A glutamate on one helix of the target stood out from the largely hydrophobic surface around it. In the starting model, a nanobody met its carboxylate with tyrosine hydrogen bonds and a lysine salt bridge, while laying nonpolar side chains over the leucines and alanine nearby. The target was a bacterial Stage 0 sporulation protein A homolog.

Target sequence: MKKTILVIDDSPFVVNQIKEITAHTEYEVIGHAKTGEAGIEIFKELHPDIITLDIIMPGIDGMETAKEILNLDADANILMLSSLCDNGTLEEVKSIGLKYLLPKPIEAGLLLATFELLTKR

Starting nanobody: EVQLVESGGGLVQPGRSLTLSCAASGFTVSSSVMTWYRQAPGKQRELVAFISGGYTNYADSVKGRFTISRDNAKNSIYLQMNSLRPEDTALYYCAAYILLPGGRYYVKKYWGQGTQVTVSS

Every structure here was predicted, and every verdict on binding was computed from those models rather than measured. Residues are numbered sequentially along each chain, without an antibody scheme. Each mutant was built on the best design so far, called the template, and compared with it.

The first mutant, V107Y in CDR3, ranked far lower than the template. The binder's Val107 had rested lightly against target residues Ala108, Gly109 and Leu112, and with tyrosine there, no reliable binding pose emerged. Alanine and glycine leave a helix backbone open to close approach, so there may have been too little room for an aromatic ring.

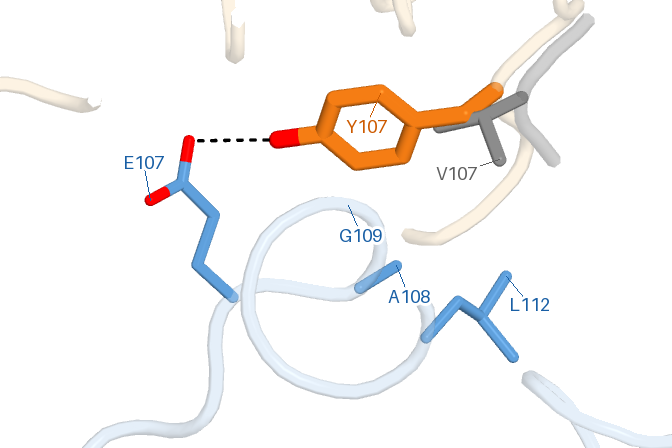
V107Y beside target Ala108, Gly109 and Leu112, with the old side chain in gray, the new one in orange and target residues in blue. These views use one predicted model apiece and draw its polar contacts as dashes; a bond that most other predictions lack is treated as absent in the text.

Combining Y58D and A59M in CDR2 with Y106H in CDR3 gave a mutant that ranked worse. The binder's Tyr58 had brushed the target's Tyr100 and Leu117, Ala59 had grazed that same leucine, and Tyr106 had packed against the target's His24. The new complex was too uncertain to interpret, and the cost could not be assigned to any one substitution.

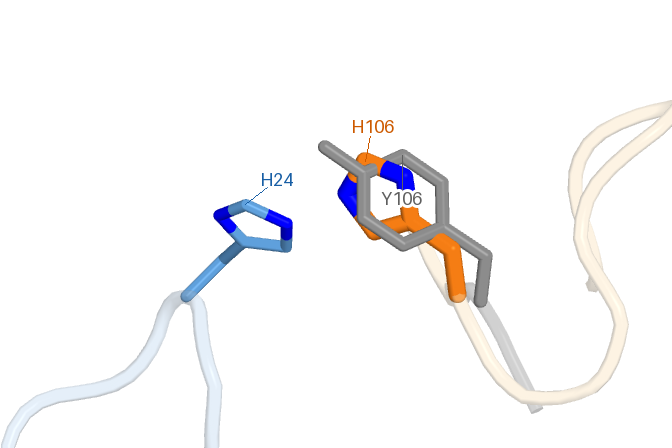
Y106H next to the target's His24.

With Y55G in CDR2 and R104D in CDR3, the nanobody was expected to be a much weaker binder. Its Tyr55 had covered the target's Pro103 and Leu110, whereas Arg104 had no lasting partner. The mutant could not be placed with confidence. Glycine would strip away that nonpolar cover and loosen the loop, a plausible cause, although the charge reversal may also have mattered.

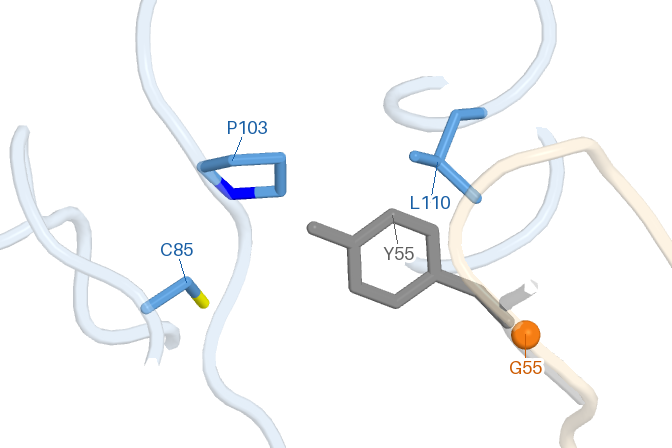
Y55G, overlaid on the template's pose, with target Cys85, Pro103 and Leu110.

A59L, alone in CDR2, left the ranking about level. Alanine had only skimmed the target's Leu117, and leucine skimmed both Leu117 and Lys120. The larger side chain seemed to fit at this edge of the interface without burying anything useful, and it was not carried forward.

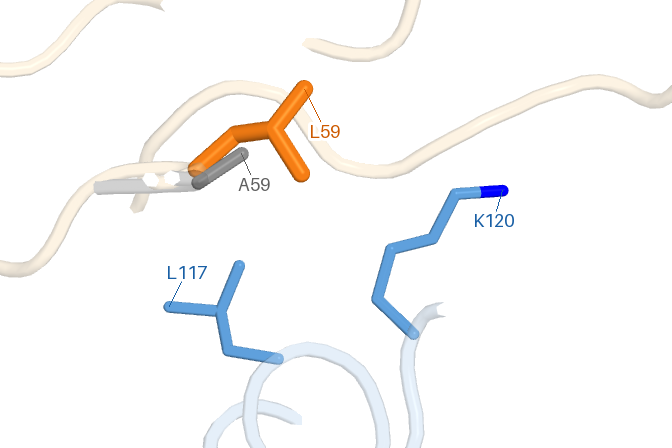
A59L near target Leu117 and Lys120.

The CDR3 substitution K109N ranked lower. The binder's Lys109 had formed the salt bridge to that prominent target glutamate, Glu116. Asparagine is shorter and uncharged, so it could not supply the same pairing, though the mutant's model was too unsure to show what it did instead.

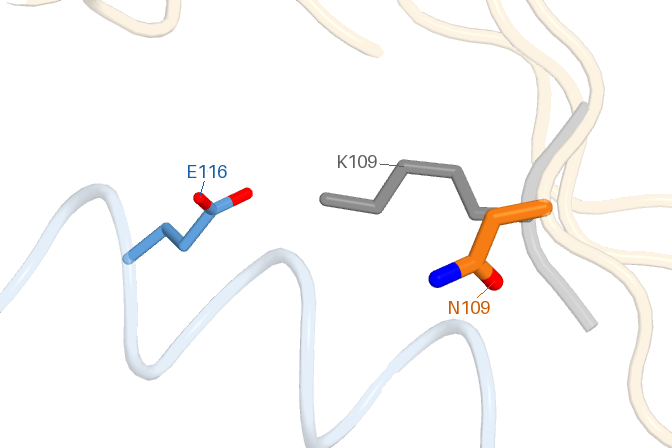
K109N and the target's Glu116, drawn in the template's pose.

Next came N57Y in CDR2, which ranked far worse. The binder's Asn57 had tucked against the target's Tyr100 and Leu117, where a strand runs beside a helix. Tyrosine might look a good match for such neighbors, but it yielded no dependable complex. Its broad, rigid ring was perhaps the wrong shape for the space.

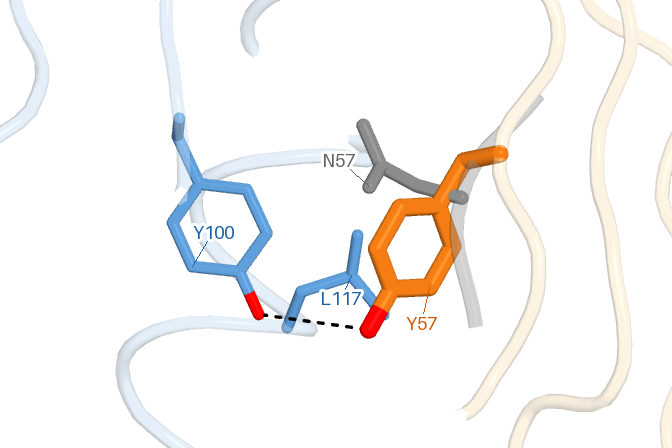
N57Y with target Tyr100 and Leu117.

A mutant carrying Y55R and Y58I in CDR2 and Y105E in CDR3 ranked far below the template. The binder's Tyr105 had hydrogen-bonded to the target's Gln17 and lain against Gln17, Glu20 and Ile21. Glutamate there risked repulsion from Glu20, while arginine at binder position 55 brought a charge toward the target's nonpolar Pro103 and Leu110. Either could have hurt, as could losing the light touch of Tyr58, and no trustworthy pose was available to distinguish them.

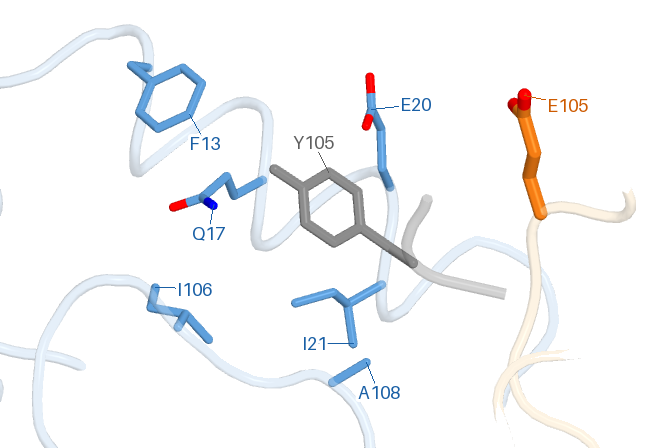
Y105E, superimposed on the template's pose, among target residues including Gln17, Glu20 and Ile21.

V107K was expected to make a far weaker binder. It put a long, charged side chain where valine had sat close to the target's Ala108, Gly109 and Leu112, and the prediction no longer settled on a pose. Tyrosine and lysine differ greatly in chemistry but are both larger and more polar than valine, which suggested a snug, nonpolar spot.

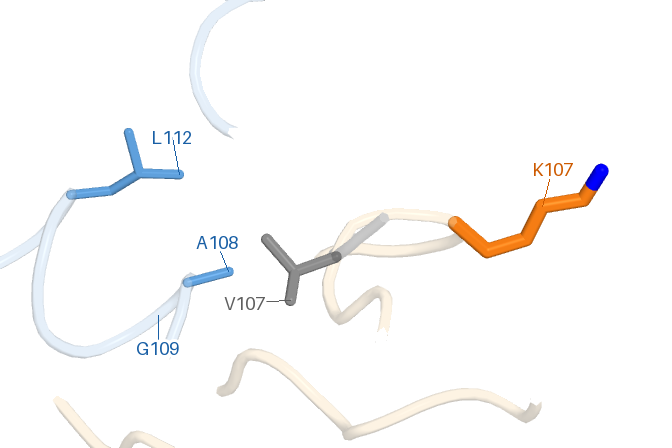
V107K set into the template's pose beside target Ala108, Gly109 and Leu112.

Together, Y55R, Y58N and V107P ranked much worse. Arginine again replaced the ring lying over the target's Pro103 and Leu110, and asparagine replaced a tyrosine at the fringe of the site. Proline, taking valine's place by the target helix, could have distorted the CDR3 backbone. With the complex unresolved, each remained only a possible cause.

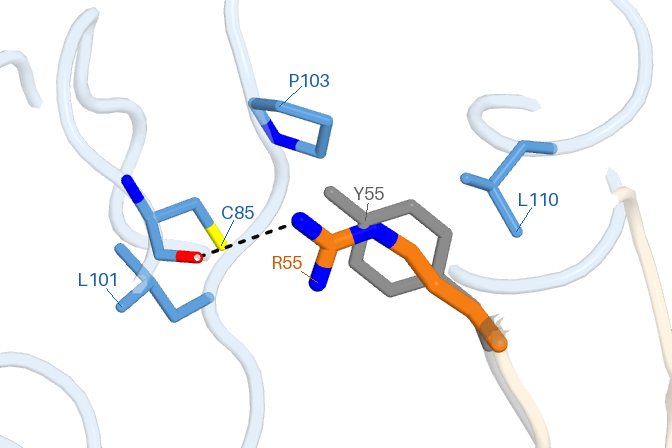
Y55R with target Cys85, Leu101, Pro103 and Leu110.

The CDR3 substitutions Y97F, R104Q and Y105W produced a mutant that ranked far lower. The binder's Tyr97 had packed against target Gly109, Leu112 and Ala113 and hydrogen-bonded to Glu116. Phenylalanine kept the bulk without the hydroxyl, tryptophan needed more room beside the target's Gln17, Glu20 and Ile21, and glutamine replaced an arginine with no steady contact. The aromatic swaps looked conservative, yet the combination gave no credible pose.

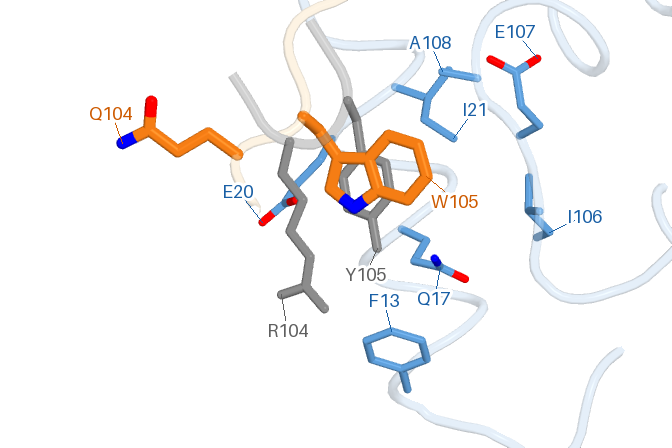
Y105W and R104Q near target residues including Gln17, Glu20, Ile21 and Glu107.

K109R ranked worse than the template. Arginine preserved the positive charge that lysine had offered the target's Glu116, but the binding arrangement became uncertain. Since asparagine had also fallen short here, the position appeared to depend on lysine's particular reach and shape, with charge alone being insufficient.

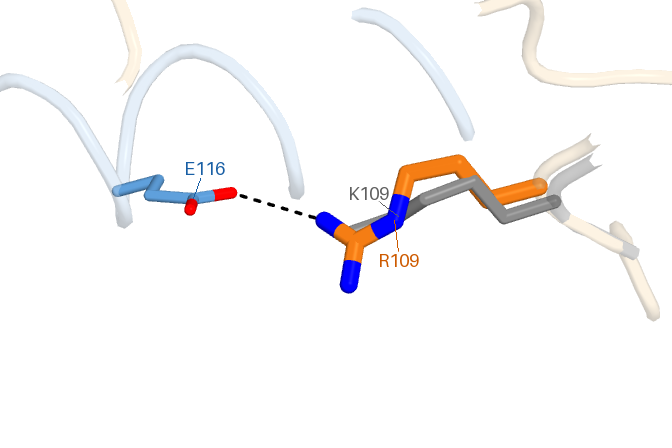
K109R alongside the target's Glu116.

Y106R, also in CDR3, ranked higher and became the new template. Arginine lay against the target's His24 just as tyrosine had, while elsewhere the binder's Tyr97 lost its contact with target Ala113. A positive charge may suit a region with acidic residues such as the target's Glu20, but the contacts themselves did not explain the gain.

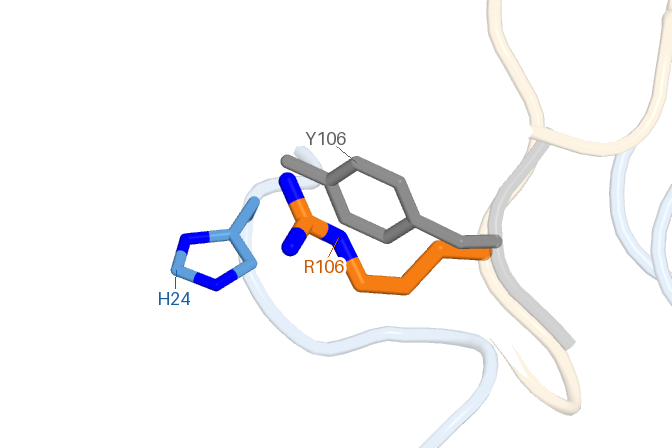
Y106R against the target's His24.

On this template, V33Q in CDR1 plus V107M in CDR3 ranked far worse. The binder's Val33 had sat on the target's Gly109 and Leu110, with Val107 close to the same end of the helix. No convincing complex was predicted. Both replacements were longer, and glutamine added polarity, so crowding or a poorly satisfied amide could have been responsible.

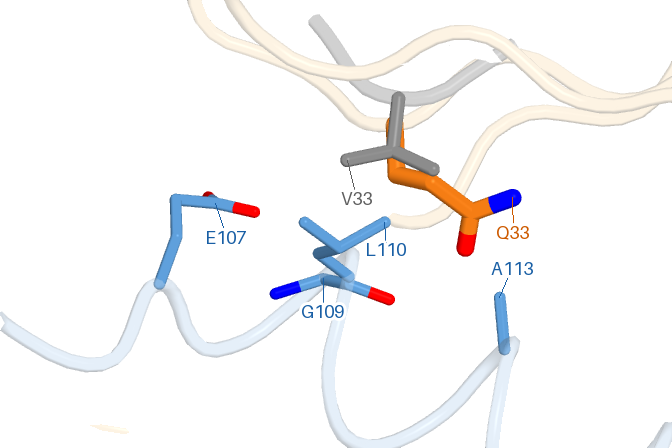
V33Q with target Glu107, Gly109, Leu110 and Ala113.

The mutant pairing S52F in CDR2 with Y97L in CDR3 was expected to be a stronger binder, and both substitutions were kept. The binder's Ser52 had hydrogen-bonded to the target's Glu107; phenylalanine instead packed against Glu107 and Leu110. At binder position 97, leucine retained tyrosine's contact with target Gly109 but gave up Leu112. Extra nonpolar cover over Leu110 may have outweighed the lost hydrogen bond, although neither change was tested alone.

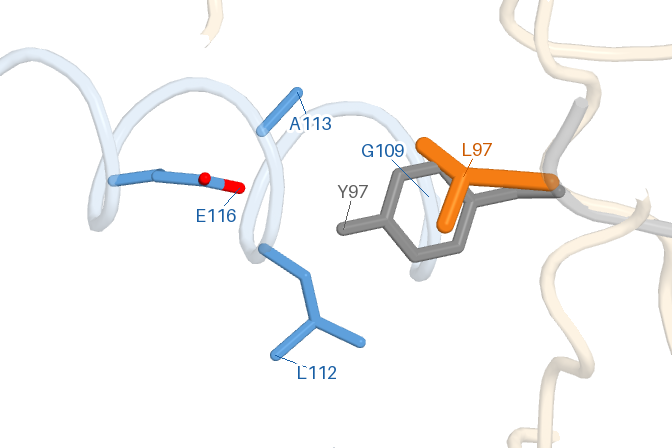
Y97L facing target Gly109, Leu112, Ala113 and Glu116.

Adding Y55I and N57M in CDR2 and Y105N in CDR3 gave a design that ranked better and took over as the template. Isoleucine held on to the target's Pro103 and Leu110, dropping a contact that Tyr55 had by then made with target Cys85. Methionine stayed against the target's Tyr100 and reached Thr114 in place of Leu117, its flexible chain perhaps fitting where tyrosine had not. The binder's Asn105 still touched target Glu20 and Ile21, with the hydrogen bond moving from Gln17 to Glu20. The credit belonged to the set as a whole.

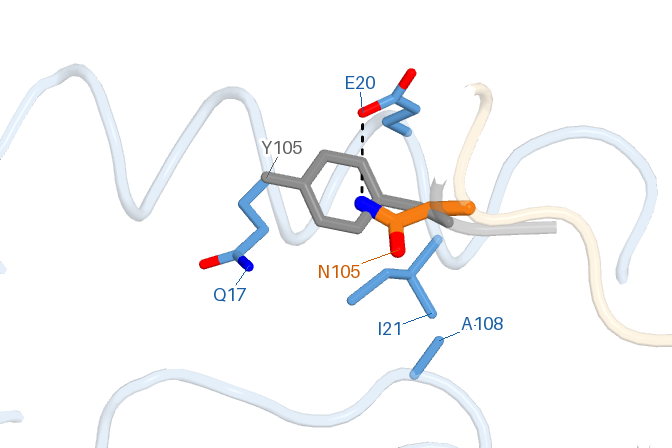
Y105N beside target Gln17, Glu20, Ile21 and Ala108.

I55K ranked far lower than this template. Isoleucine had made hydrophobic contact with the target's Pro103 and Leu110, and lysine left the nanobody without a well-defined placement. This substitution isolated position 55 and suggested that it needed nonpolar bulk, consistent with the earlier mutants that contained glycine or arginine there.

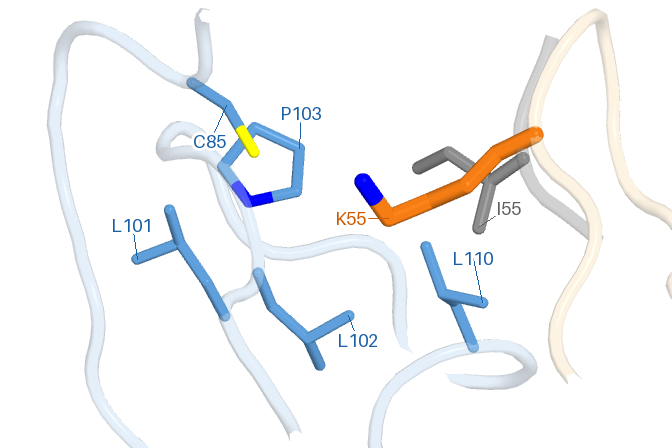
I55K among target residues including Cys85, Pro103 and Leu110.

With L97N in CDR3, the design was expected to be a weaker binder, so leucine stayed. In the current template, Leu97 rested on the target's Gly109 and Ala113. Asparagine traded that packing for a hydrogen bond to the backbone of Gly109, and the binder's framework Leu47 lost touch with target Leu117. The new bond apparently did not repay the lost nonpolar contact.

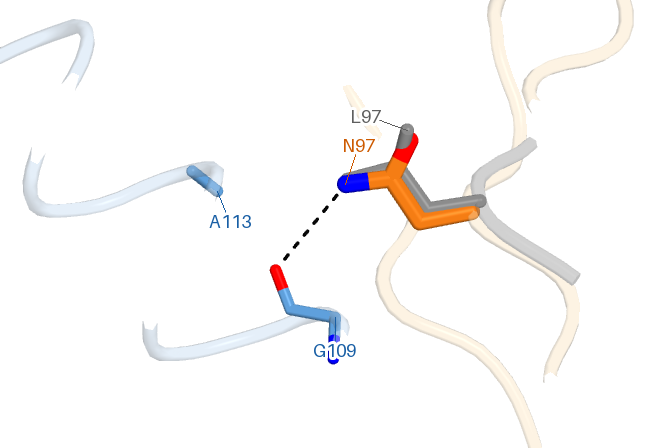
L97N with target Gly109 and Ala113.

The best design overall carried S52F, Y55I, N57M, Y97L, Y105N and Y106R. It ranked far higher than the starting nanobody, and its interface was predicted with confidence.

Final sequence: EVQLVESGGGLVQPGRSLTLSCAASGFTVSSSVMTWYRQAPGKQRELVAFIFGGITMYADSVKGRFTISRDNAKNSIYLQMNSLRPEDTALYYCAALILLPGGRNRVKKYWGQGTQVTVSS

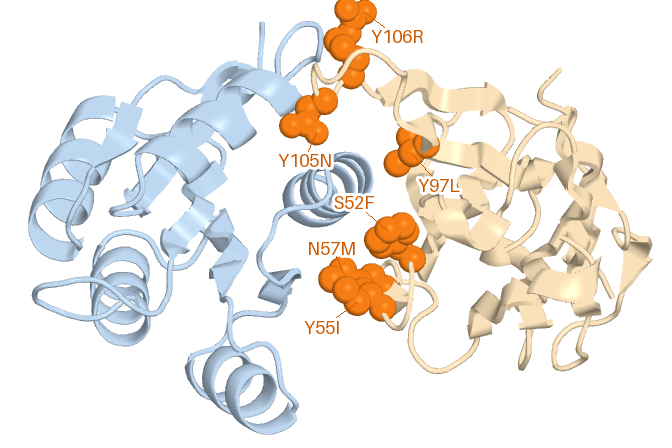
The whole final complex, with the target in pale blue, the binder in pale orange and side chains that differ from the start as orange spheres.

Against this target, the predictions favored a hydrophobic face laid along the helix bearing Gly109, Leu110, Ala113, Thr114 and Leu117. The binder's Val33, Leu47, Phe50, Phe52 and Leu97 supplied it, while Ile55 and the flexible Met57 extended it to the target's Pro103 and Tyr100 on the adjacent strand. Compact valine was preferred at binder position 107, against target Ala108 and Leu112.

Around that face, the favored design used polar partners. The binder's Tyr37 and Lys109 engaged target Glu116, Asp60 paired with target Lys99, Asn105 hydrogen-bonded to target Glu20, and Arg106 lay against target His24. Tyr37, Leu47, Phe50 and Asp60 were never varied, so their roles rested on modelled contacts alone.

The predictions argued against large or charged side chains at binder position 107, lysine at 55, tyrosine at 57, asparagine at 97, and exchanging Lys109 even for arginine. They leaned toward nonpolar side chains sized to fit the center of the site, with charge kept around its rim.